# Swapping side chains on a nanobody against a DUF6894 protein

How does a binder grip a surface where greasy side chains sit among charged ones? That is the problem posed by this DUF6894 family protein from Phyllobacteriaceae. Its site combines helical and strand surfaces with acidic loops, and any polar group buried there gives up contact with water.

Target sequence: MPRYFFHIDNGSQAPDPEGTEMSGVDEARAEAISLAGAVLRELDGAFWHQGSPWTMHVTDERNRLLFSLHFGAEVPTGEVTYRPRGGKDD

Starting nanobody: QVQLQQSGGGLVQAGGSLRLSCAASGRGFRRRDMGWFRQAPGKEREFVGGIISSDGSTTYADSVRGRFTISRDDAKATVYLQMNSLKPEDTAVYYCATLADPRYIRHENFYVIWGQGTQVTVSS

The two are predicted to dock like this:
């Protein structure tokens, strides 16, 4: 079975040295989401103190980059009222 | 988030024993998979051992197996590393950390929240 590597970079690099065998890239995509969720849940409020976006890079056995996940936050610079699409100006 | 406070290090003669503590606190308290790592001067940080919250099972690096024991006191939210038969090569800064996924207990990259580190020095 192909082997996939889930490297985390949130300001400090945490490479995945061992990897995990999976049936193909579709399973690797699902696992990446599941693992990202587990890491982000454990990180909790510390996410706001990282100073860097949270990134996961997924590679194959030849270290080719297959895809990346990014998790970040944007804080408005001024007062912004959230208004769902479909406003009432009609 | 959880915060990890370490204690219990120090200077000890070869053949001696120490117990390190790693106390968890903060919001979102729950029992966690945990691991211990160590870093000697000039070396990369290495896995020492870990404990899985679901069944209490433990895993150890070959270099410490039979000499080190990990235990947990859930009432105190604390994980311990009991180090026996210490050798000069055990000299390092020891870190505890929380593990996101138990499948990766040996792999530093899946440990998320880290304690501040505790110096252990073993004299010959």
């Amino acid at each position: 079975m192909p082997r996939y590597f889930f490297h985390i970079d949130n300001g400090s690099q945490a490479p995945d040295p061992e990897g995990t065998e999976m049936s193909g890239v579709d399973e690797a995509r699902a696992e990446a989401i599941s693992l990202a969720g587990a890491v982000l849940r454990e990180l909790d409020g510390a996410f706001w103190h990282q100073g860097s976006p949270w990134t996961m890079h997924v590679t194959d056995e030849r270290n080719r980059l297959l895809f990346s996940l990014h998790f970040g936050a944007e804080v408005p610079t001024g007062e912004v009222t959230y208004r769902p699409r479909g406003g009432k100006d009609d | 988030q959880v915060q990890l406070q370490q204690s219990g290090g120090g200077l000890v003669q070869a053949g001696g024993s120490l117990r390190l503590s790693c106390a968890a606190s903060g919001r979102g308290f729950r029992r966690r998979d945990m691991g211990w790592f160590r870093q000697a001067p000039g070396k990369e940080r290495e896995f020492v051992g870990g404990i899985i919250s679901s069944d209490g099972s433990t895993t150890y690096a070959d270099s410490v197996r039979g000499r080190f024991t990990i235990s947990r006191d859930d009432a105190k939210a604390t994980v311990y590393l009991q180090m026996n038969s210490l050798k000069p090569e055990d000299t390092a800064v020891y870190y505890c950390a929380t593990l996101a996924d138990p499948r990766y207990i040996r792999h530093e990259n899946f440990y998320v929240i880290w304690g501040q580190g505790t110096q252990v020095t073993v004299s010959s």

Residues are numbered sequentially along each chain, without an antibody numbering scheme. Every structure and binding outcome here comes from computation, and none from experiment. Each candidate is made from the best design so far and compared with it.

## Ala100Thr

Ala100, in the binder's CDR3 loop, rests on the target's helical Ala38 and Val39. What is the expected effect of Ala100Thr?

Prediction: Binding is likely impaired. Threonine keeps both contacts, but binder Asn109 loses its packing on target Asp16. A larger, partly polar side chain probably suits this nonpolar spot less well. Alanine stays.

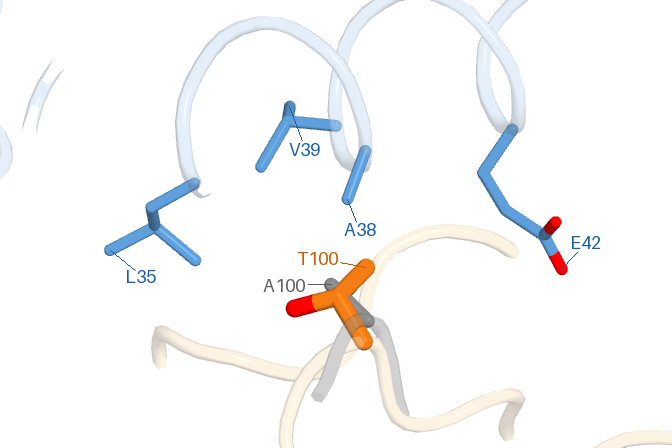
Ala100Thr beside target Leu35, Ala38, Val39 and Glu42, with the old side chain gray, the new one orange and target residues blue. These views use one predicted model apiece and draw its polar contacts as dashes; only those that persist from model to model count as bonds in the text.

## Ile113Pro

Binder Ile113, in CDR3, only grazes the target's Glu42, Leu43 and Ala46. Does Ile113Pro do anything to binding?

Prediction: Yes, it is expected to weaken it greatly. No reliable bound arrangement emerges. Proline restricts the backbone and removes its amide hydrogen, which may distort the end of the loop. The swap is dropped.

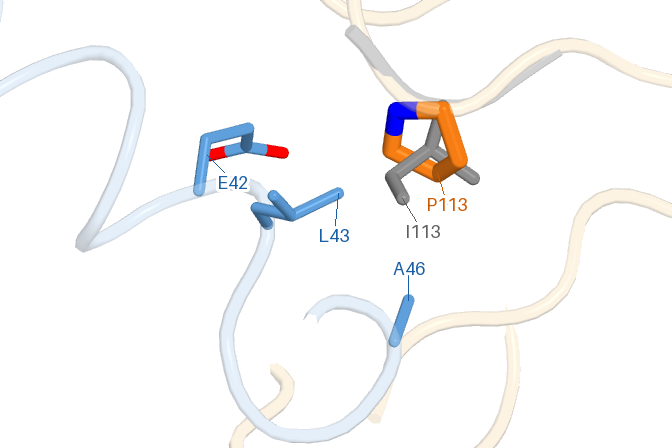
Ile113Pro laid onto the earlier design's pose, with target Glu42, Leu43 and Ala46.

## Ala100Ser

Would ordering Ala100Ser, which changes the methyl group lying on target Ala38 and Val39, give me a better binder?

Prediction: No, a worse one in the model. Serine touches Ala38 but not Val39, and binder Phe110 loses target Phe6 and Ile8. As with threonine, a hydroxyl seems poorly suited here, so alanine remains.

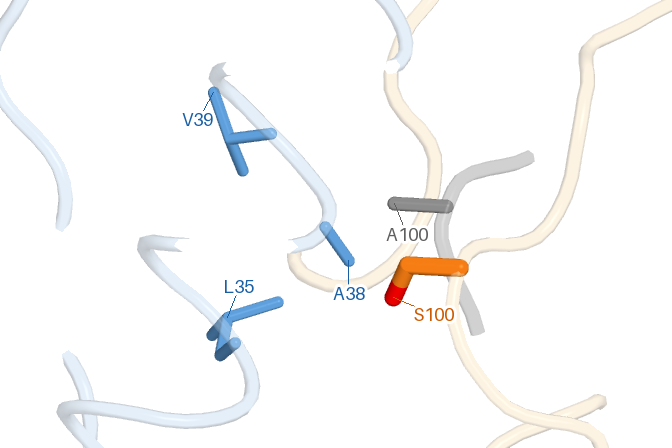
Ala100Ser with target Leu35, Ala38 and Val39.

## His107Arg

Binder His107, in CDR3, lies against the target's loop residue Glu18 and hydrogen bonds to it. How does His107Arg affect recognition?

Prediction: Recognition is expected to improve. Arginine still packs on Glu18 and forms salt bridges with both it and target Asp16. Its reach and dependable positive charge probably suit this acidic loop better than a mostly neutral histidine. Arg107 is carried forward.

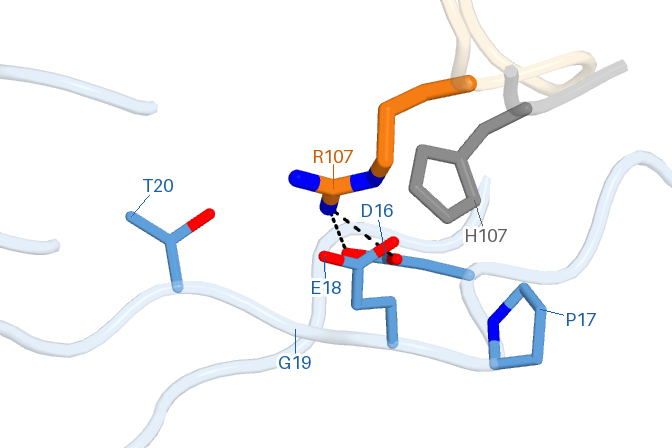
His107Arg with target Asp16, Pro17, Glu18, Gly19 and Thr20.

## Val112Lys

Binder Val112, in CDR3, nestles against the target's Val39, Glu42 and Leu43. Does binding survive Val112Lys intact?

Prediction: No, modelled binding weakens sharply, and the binder has no convincing placement. Although Glu42 offers an opposite charge, lysine probably pushes a long, charged chain into a tight, largely greasy space. Valine stays.

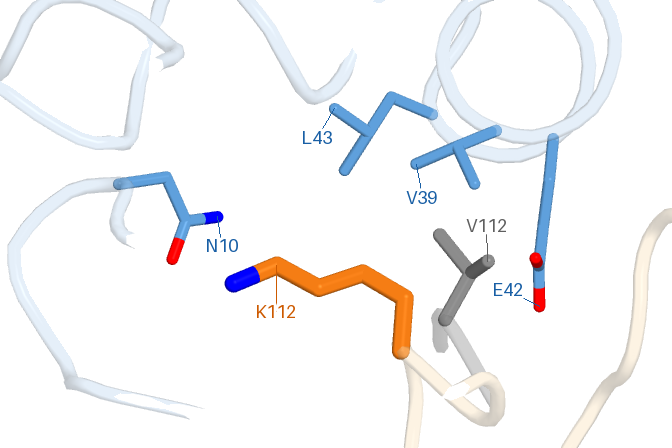
Val112Lys with target Asn10, Val39, Glu42 and Leu43.

## Met34Phe

Binder Met34, in CDR1, makes no consistent contact with the target. If I introduce Met34Phe, does binding go down?

Prediction: No, it is expected to hold about steady. Phenylalanine also stays clear of the target, which probably explains the tolerance. Binder Arg32 gains a hydrogen bond to the target's Glu42 backbone and a salt bridge with Asp44, without evident benefit. Methionine is kept.

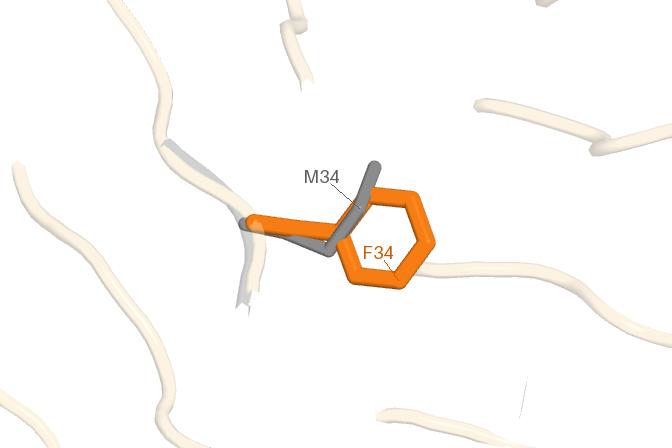
Met34Phe, with no target residue near enough to draw.

## Arg107Ser

Binder Arg107 pairs with the target's Asp16 and Glu18. How should Arg107Ser compare with the best design so far?

Prediction: Binding is likely impaired. Serine scarcely reaches Glu18, the salt bridges vanish, and binder Phe110 loses target Phe6. A short, neutral side chain apparently cannot serve this acidic loop, so arginine stays.

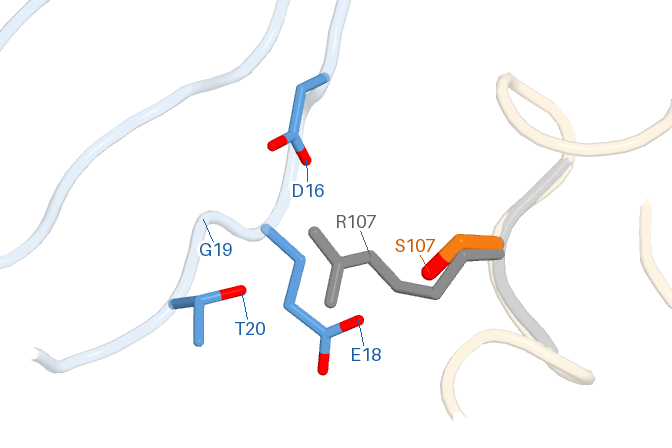
Arg107Ser with target Asp16, Glu18, Gly19 and Thr20.

## Val112Ile

Val112Ile adds one carbon to the binder side chain touching target Val39, Glu42 and Leu43. Does that affect binding at all?

Prediction: Yes, it weakens computed binding. Isoleucine keeps the same partners, while binder Arg32 gains bonds to target Asp44 and the Glu42 backbone. Binder Arg31, however, approaches the like-charged target Arg41. That repulsion or simple crowding may be responsible. Valine is retained.

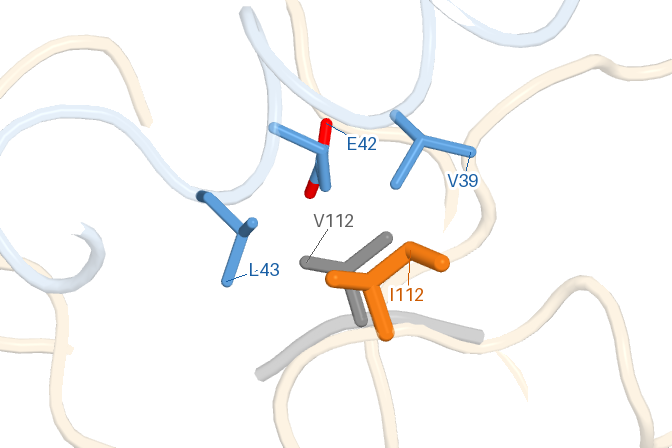
Val112Ile with target Val39, Glu42 and Leu43.

## Leu99Thr

Binder Leu99, in CDR3, just brushes target Glu42. Would Leu99Thr give me a better binder than I have now?

Prediction: No, the model suggests a worse one. Threonine hardly touches Glu42 either. Binder Arg32 gains a hydrogen bond to that residue's backbone, but binder Arg31 presses against target Arg41. Leucine may help position the loops, though the contacts leave the cause uncertain. It stays.

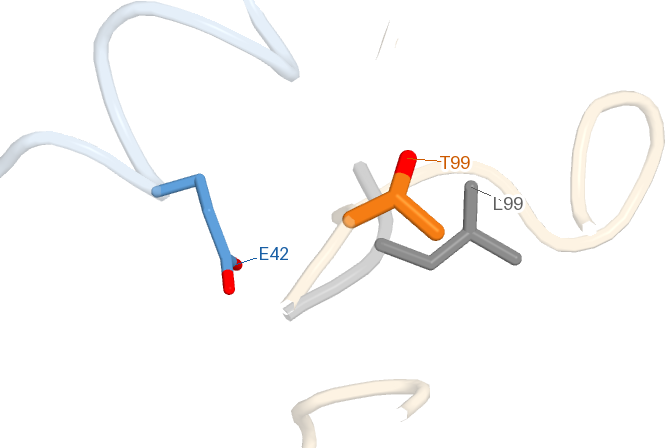
Leu99Thr with target Glu42.

## Ile113Met

In the best design so far, binder Ile113 leans on target Leu43. What does Ile113Met do to recognition?

Prediction: Modelled recognition improves. Methionine keeps Leu43 and also reaches target Ala46. Its longer, flexible chain probably covers more of this nonpolar stretch of helix than branched isoleucine can. Met113 is carried forward.

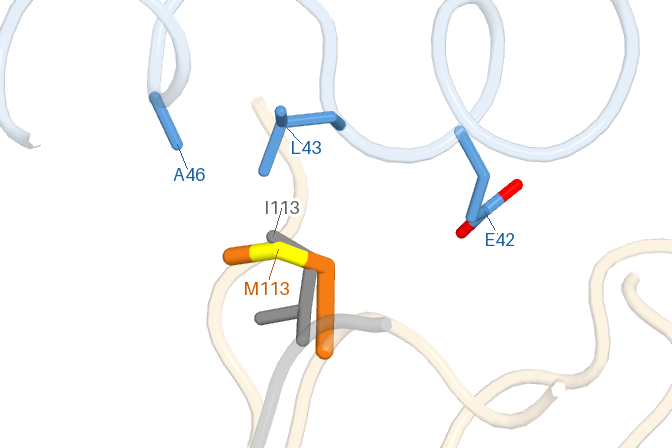
Ile113Met with target Glu42, Leu43 and Ala46.

## Thr98Tyr

Binder Thr98, in CDR3, sits against target Glu42 and hydrogen bonds to it. Does binding come through Thr98Tyr intact?

Prediction: No, it is expected to weaken greatly. Tyrosine makes only glancing contact with Glu42. Binder Arg30 loses its salt bridge to that residue, and binder Gln1 loses target Asp44 and Ala46, although binder Arg32 gains a bond to the Glu42 backbone. The ring seems too large to place its hydroxyl as threonine does. Threonine stays.

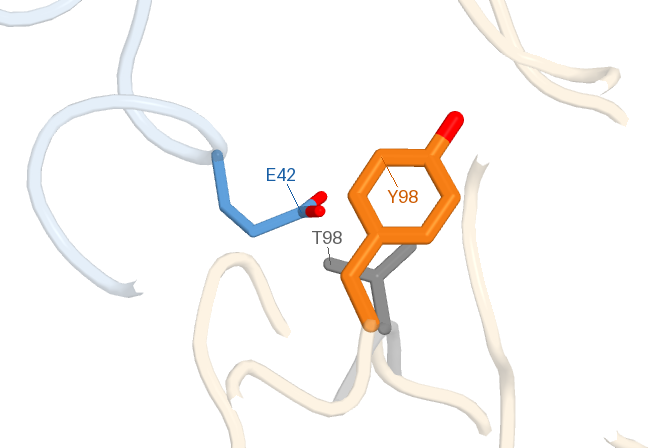
Thr98Tyr with target Glu42.

## Val112Tyr

If I introduce Val112Tyr, where the binder's valine meets target Val39, Glu42 and Leu43, does binding go down?

Prediction: Yes, computed binding drops steeply, with no trustworthy complex to inspect. Since even isoleucine fares worse than valine, an aromatic ring probably overfills the space. The swap is discarded.

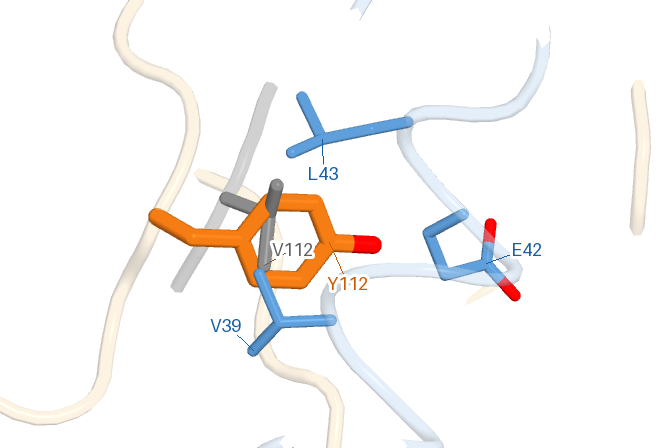
Val112Tyr with target Val39, Glu42 and Leu43.

## Val112Lys beside Met113

Binder Val112 still contacts target Val39, Glu42 and Leu43, but now has methionine as its neighbor. What is expected of Val112Lys in this setting?

Prediction: Binding is likely to be severely impaired. Again the binder finds no dependable position. The new neighbor apparently makes no room for a long, charged side chain, and valine remains.

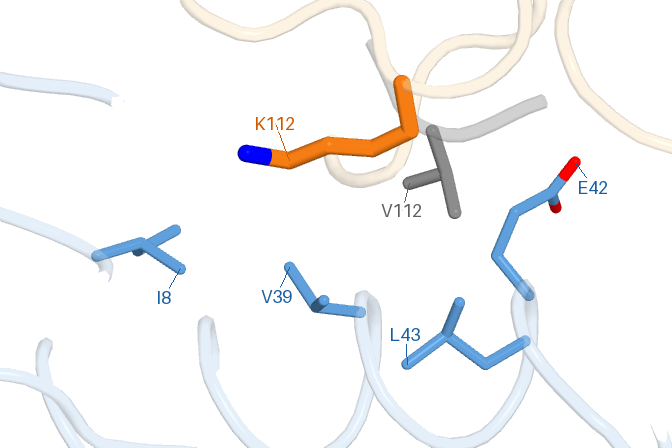
Val112Lys with target Ile8, Val39, Glu42 and Leu43.

## Phe110Leu

Binder Phe110, in CDR3, spans the target's strand residues Phe6 and Ile8 and its helical Leu35. Does Phe110Leu change binding?

Prediction: Yes, it strengthens it in the model. Leucine keeps only Leu35, but binder Asp101 now packs there too, and binder Asn109 gains hydrogen bonds to the target backbone at Phe6 and Ala14. The smaller side chain may let the loop settle more favorably, outweighing the lost contacts. Leu110 is carried forward.

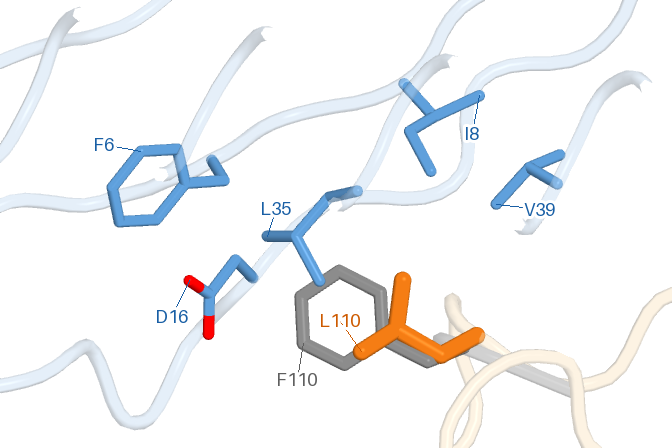
Phe110Leu with target Phe6, Ile8, Asp16, Leu35 and Val39.

## Asn109Leu

Binder Asn109, in CDR3, bonds to the target backbone at Phe6 and Ala14 and lies along Ala14, Pro15 and Asp16. Would ordering Asn109Leu get me a better binder?

Prediction: No, a much worse one is expected. Leucine touches target Phe6, Ala14 and Asp16, but its side chain cannot hydrogen bond. Binder Arg32 and Asp101 also lose packing on target Glu42 and Leu35, respectively. The amide probably anchors the loop in a way that similar size alone cannot. Asparagine stays.

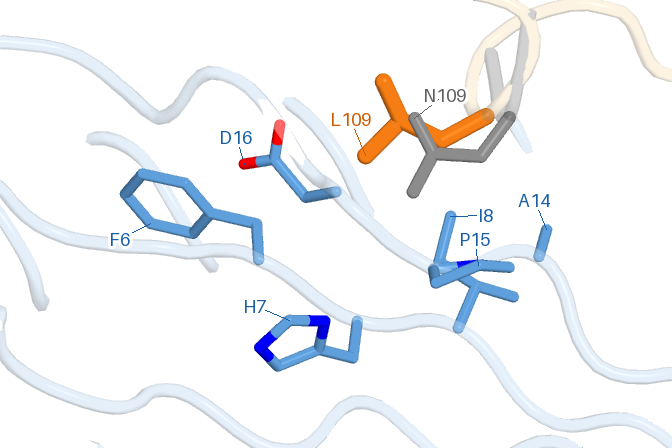
Asn109Leu with target Phe6, His7, Ile8, Ala14, Pro15 and Asp16.

## Ala100Ser with Arg107, Leu110 and Met113

Binder Ala100 still sits on target Ala38 and Val39. How does Ala100Ser affect recognition in the updated loop?

Prediction: Modelled recognition suffers. Serine keeps both contacts this time, while binder Arg32 loses its packing on target Glu42. The recurring penalty suggests that the hydroxyl itself is unwelcome against this nonpolar surface. Alanine is kept.

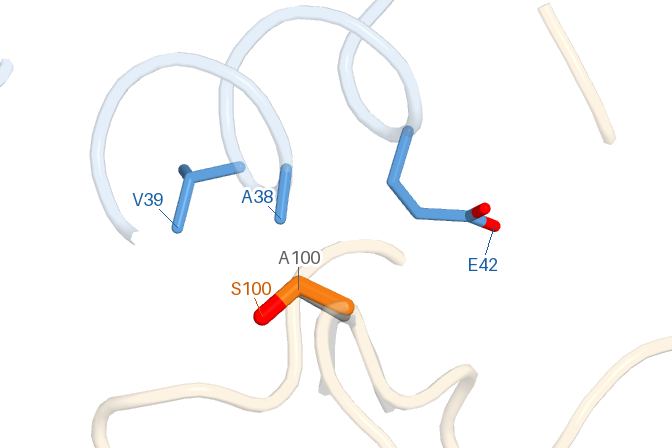
Ala100Ser with target Ala38, Val39 and Glu42.

## Thr98Tyr with Leu110

Binder Thr98 retains its packing and hydrogen bond with target Glu42. With Leu110 now present, does binding survive Thr98Tyr?

Prediction: Not intact, as computed binding weakens. Tyrosine packs on Glu42 without the hydrogen bond. Binder Arg32 and Ala100 gain contacts around Glu42, but binder Gln1 loses its bond to target Asp44 and binder Val112 loses target Val39. Bulk again seems a poor substitute for a well-placed hydroxyl, so threonine stays.

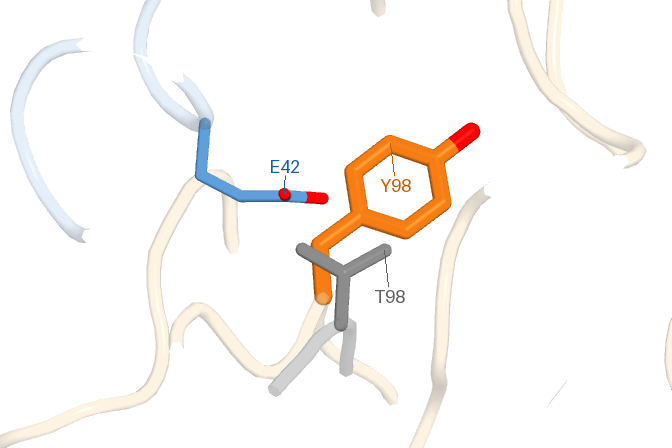
Thr98Tyr with target Glu42.

## Arg107Tyr

Binder Arg107 now supplements its salt bridges to target Asp16 and Glu18 with hydrogen bonds to Thr20 and the Gly19 backbone. If I introduce Arg107Tyr, does binding fall?

Prediction: Yes, it is expected to fall a long way. The binder shifts, and tyrosine lands on target Ala14 and Pro15. Binder Tyr104 loses its hydrogen bond to target Glu31, and binder Asn109 loses its hold on target Asp16 and the Phe6 backbone. Arginine's charge and hydrogen bonds probably help orient the whole binder. It stays.

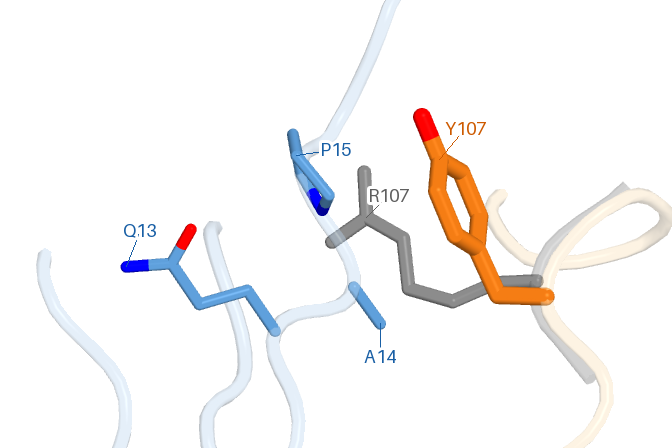
Arg107Tyr with the old binder laid onto the new pose, beside target Gln13, Ala14 and Pro15.

## Arg32Lys

Binder Arg32, in CDR1, packs against target Glu42 and forms a salt bridge with it. How should Arg32Lys compare with the best design so far?

Prediction: Binding is likely comparable. Lysine preserves both interactions, suggesting that either long, positive side chain will do. With no clear gain, arginine is kept.

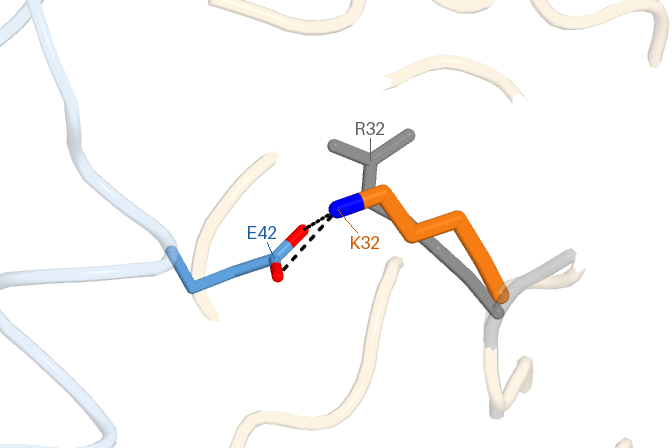
Arg32Lys with target Glu42.

## What does this target want from a binder?

The best design overall carries His107Arg + Phe110Leu + Ile113Met. Its interface is modelled with confidence, and it is predicted to bind far better than the starting nanobody.

Final sequence: QVQLQQSGGGLVQAGGSLRLSCAASGRGFRRRDMGWFRQAPGKEREFVGGIISSDGSTTYADSVRGRFTISRDDAKATVYLQMNSLKPEDTAVYYCATLADPRYIRRENLYVMWGQGTQVTVSS

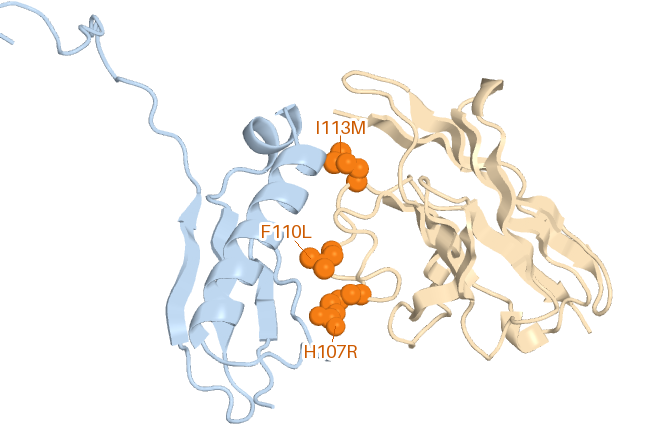
The whole final complex, with the target pale blue, the binder pale orange and side chains that differ from the start as orange spheres.

At the target's acidic loop, the predictions favor arginine at binder position 107, reaching Asp16 and Glu18, and asparagine at 109, bonding to the nearby backbone. Around target Glu42, they favor the small hydroxyl-bearing Thr98 and accept either arginine or lysine at 32. Binder Arg27, Arg30 and Arg103 also pair with target Asp44, Glu42 and Glu31, respectively, though no swap tests them.

Along the helical surface, the predictions favor nonpolar side chains of the appropriate size: binder Ala100 on target Ala38 and Val39, Leu110 on Leu35, Val112 against Val39 and Leu43, and Met113 over Leu43 and Ala46.

They disfavor hydroxyls at binder position 100, anything larger than valine among the residues tried at 112, tyrosine at 98, proline at 113 and threonine at 99. Above all, they favor fit and well-placed polar partners over added bulk, and they warn against giving up the charge at 107 or the amide at 109.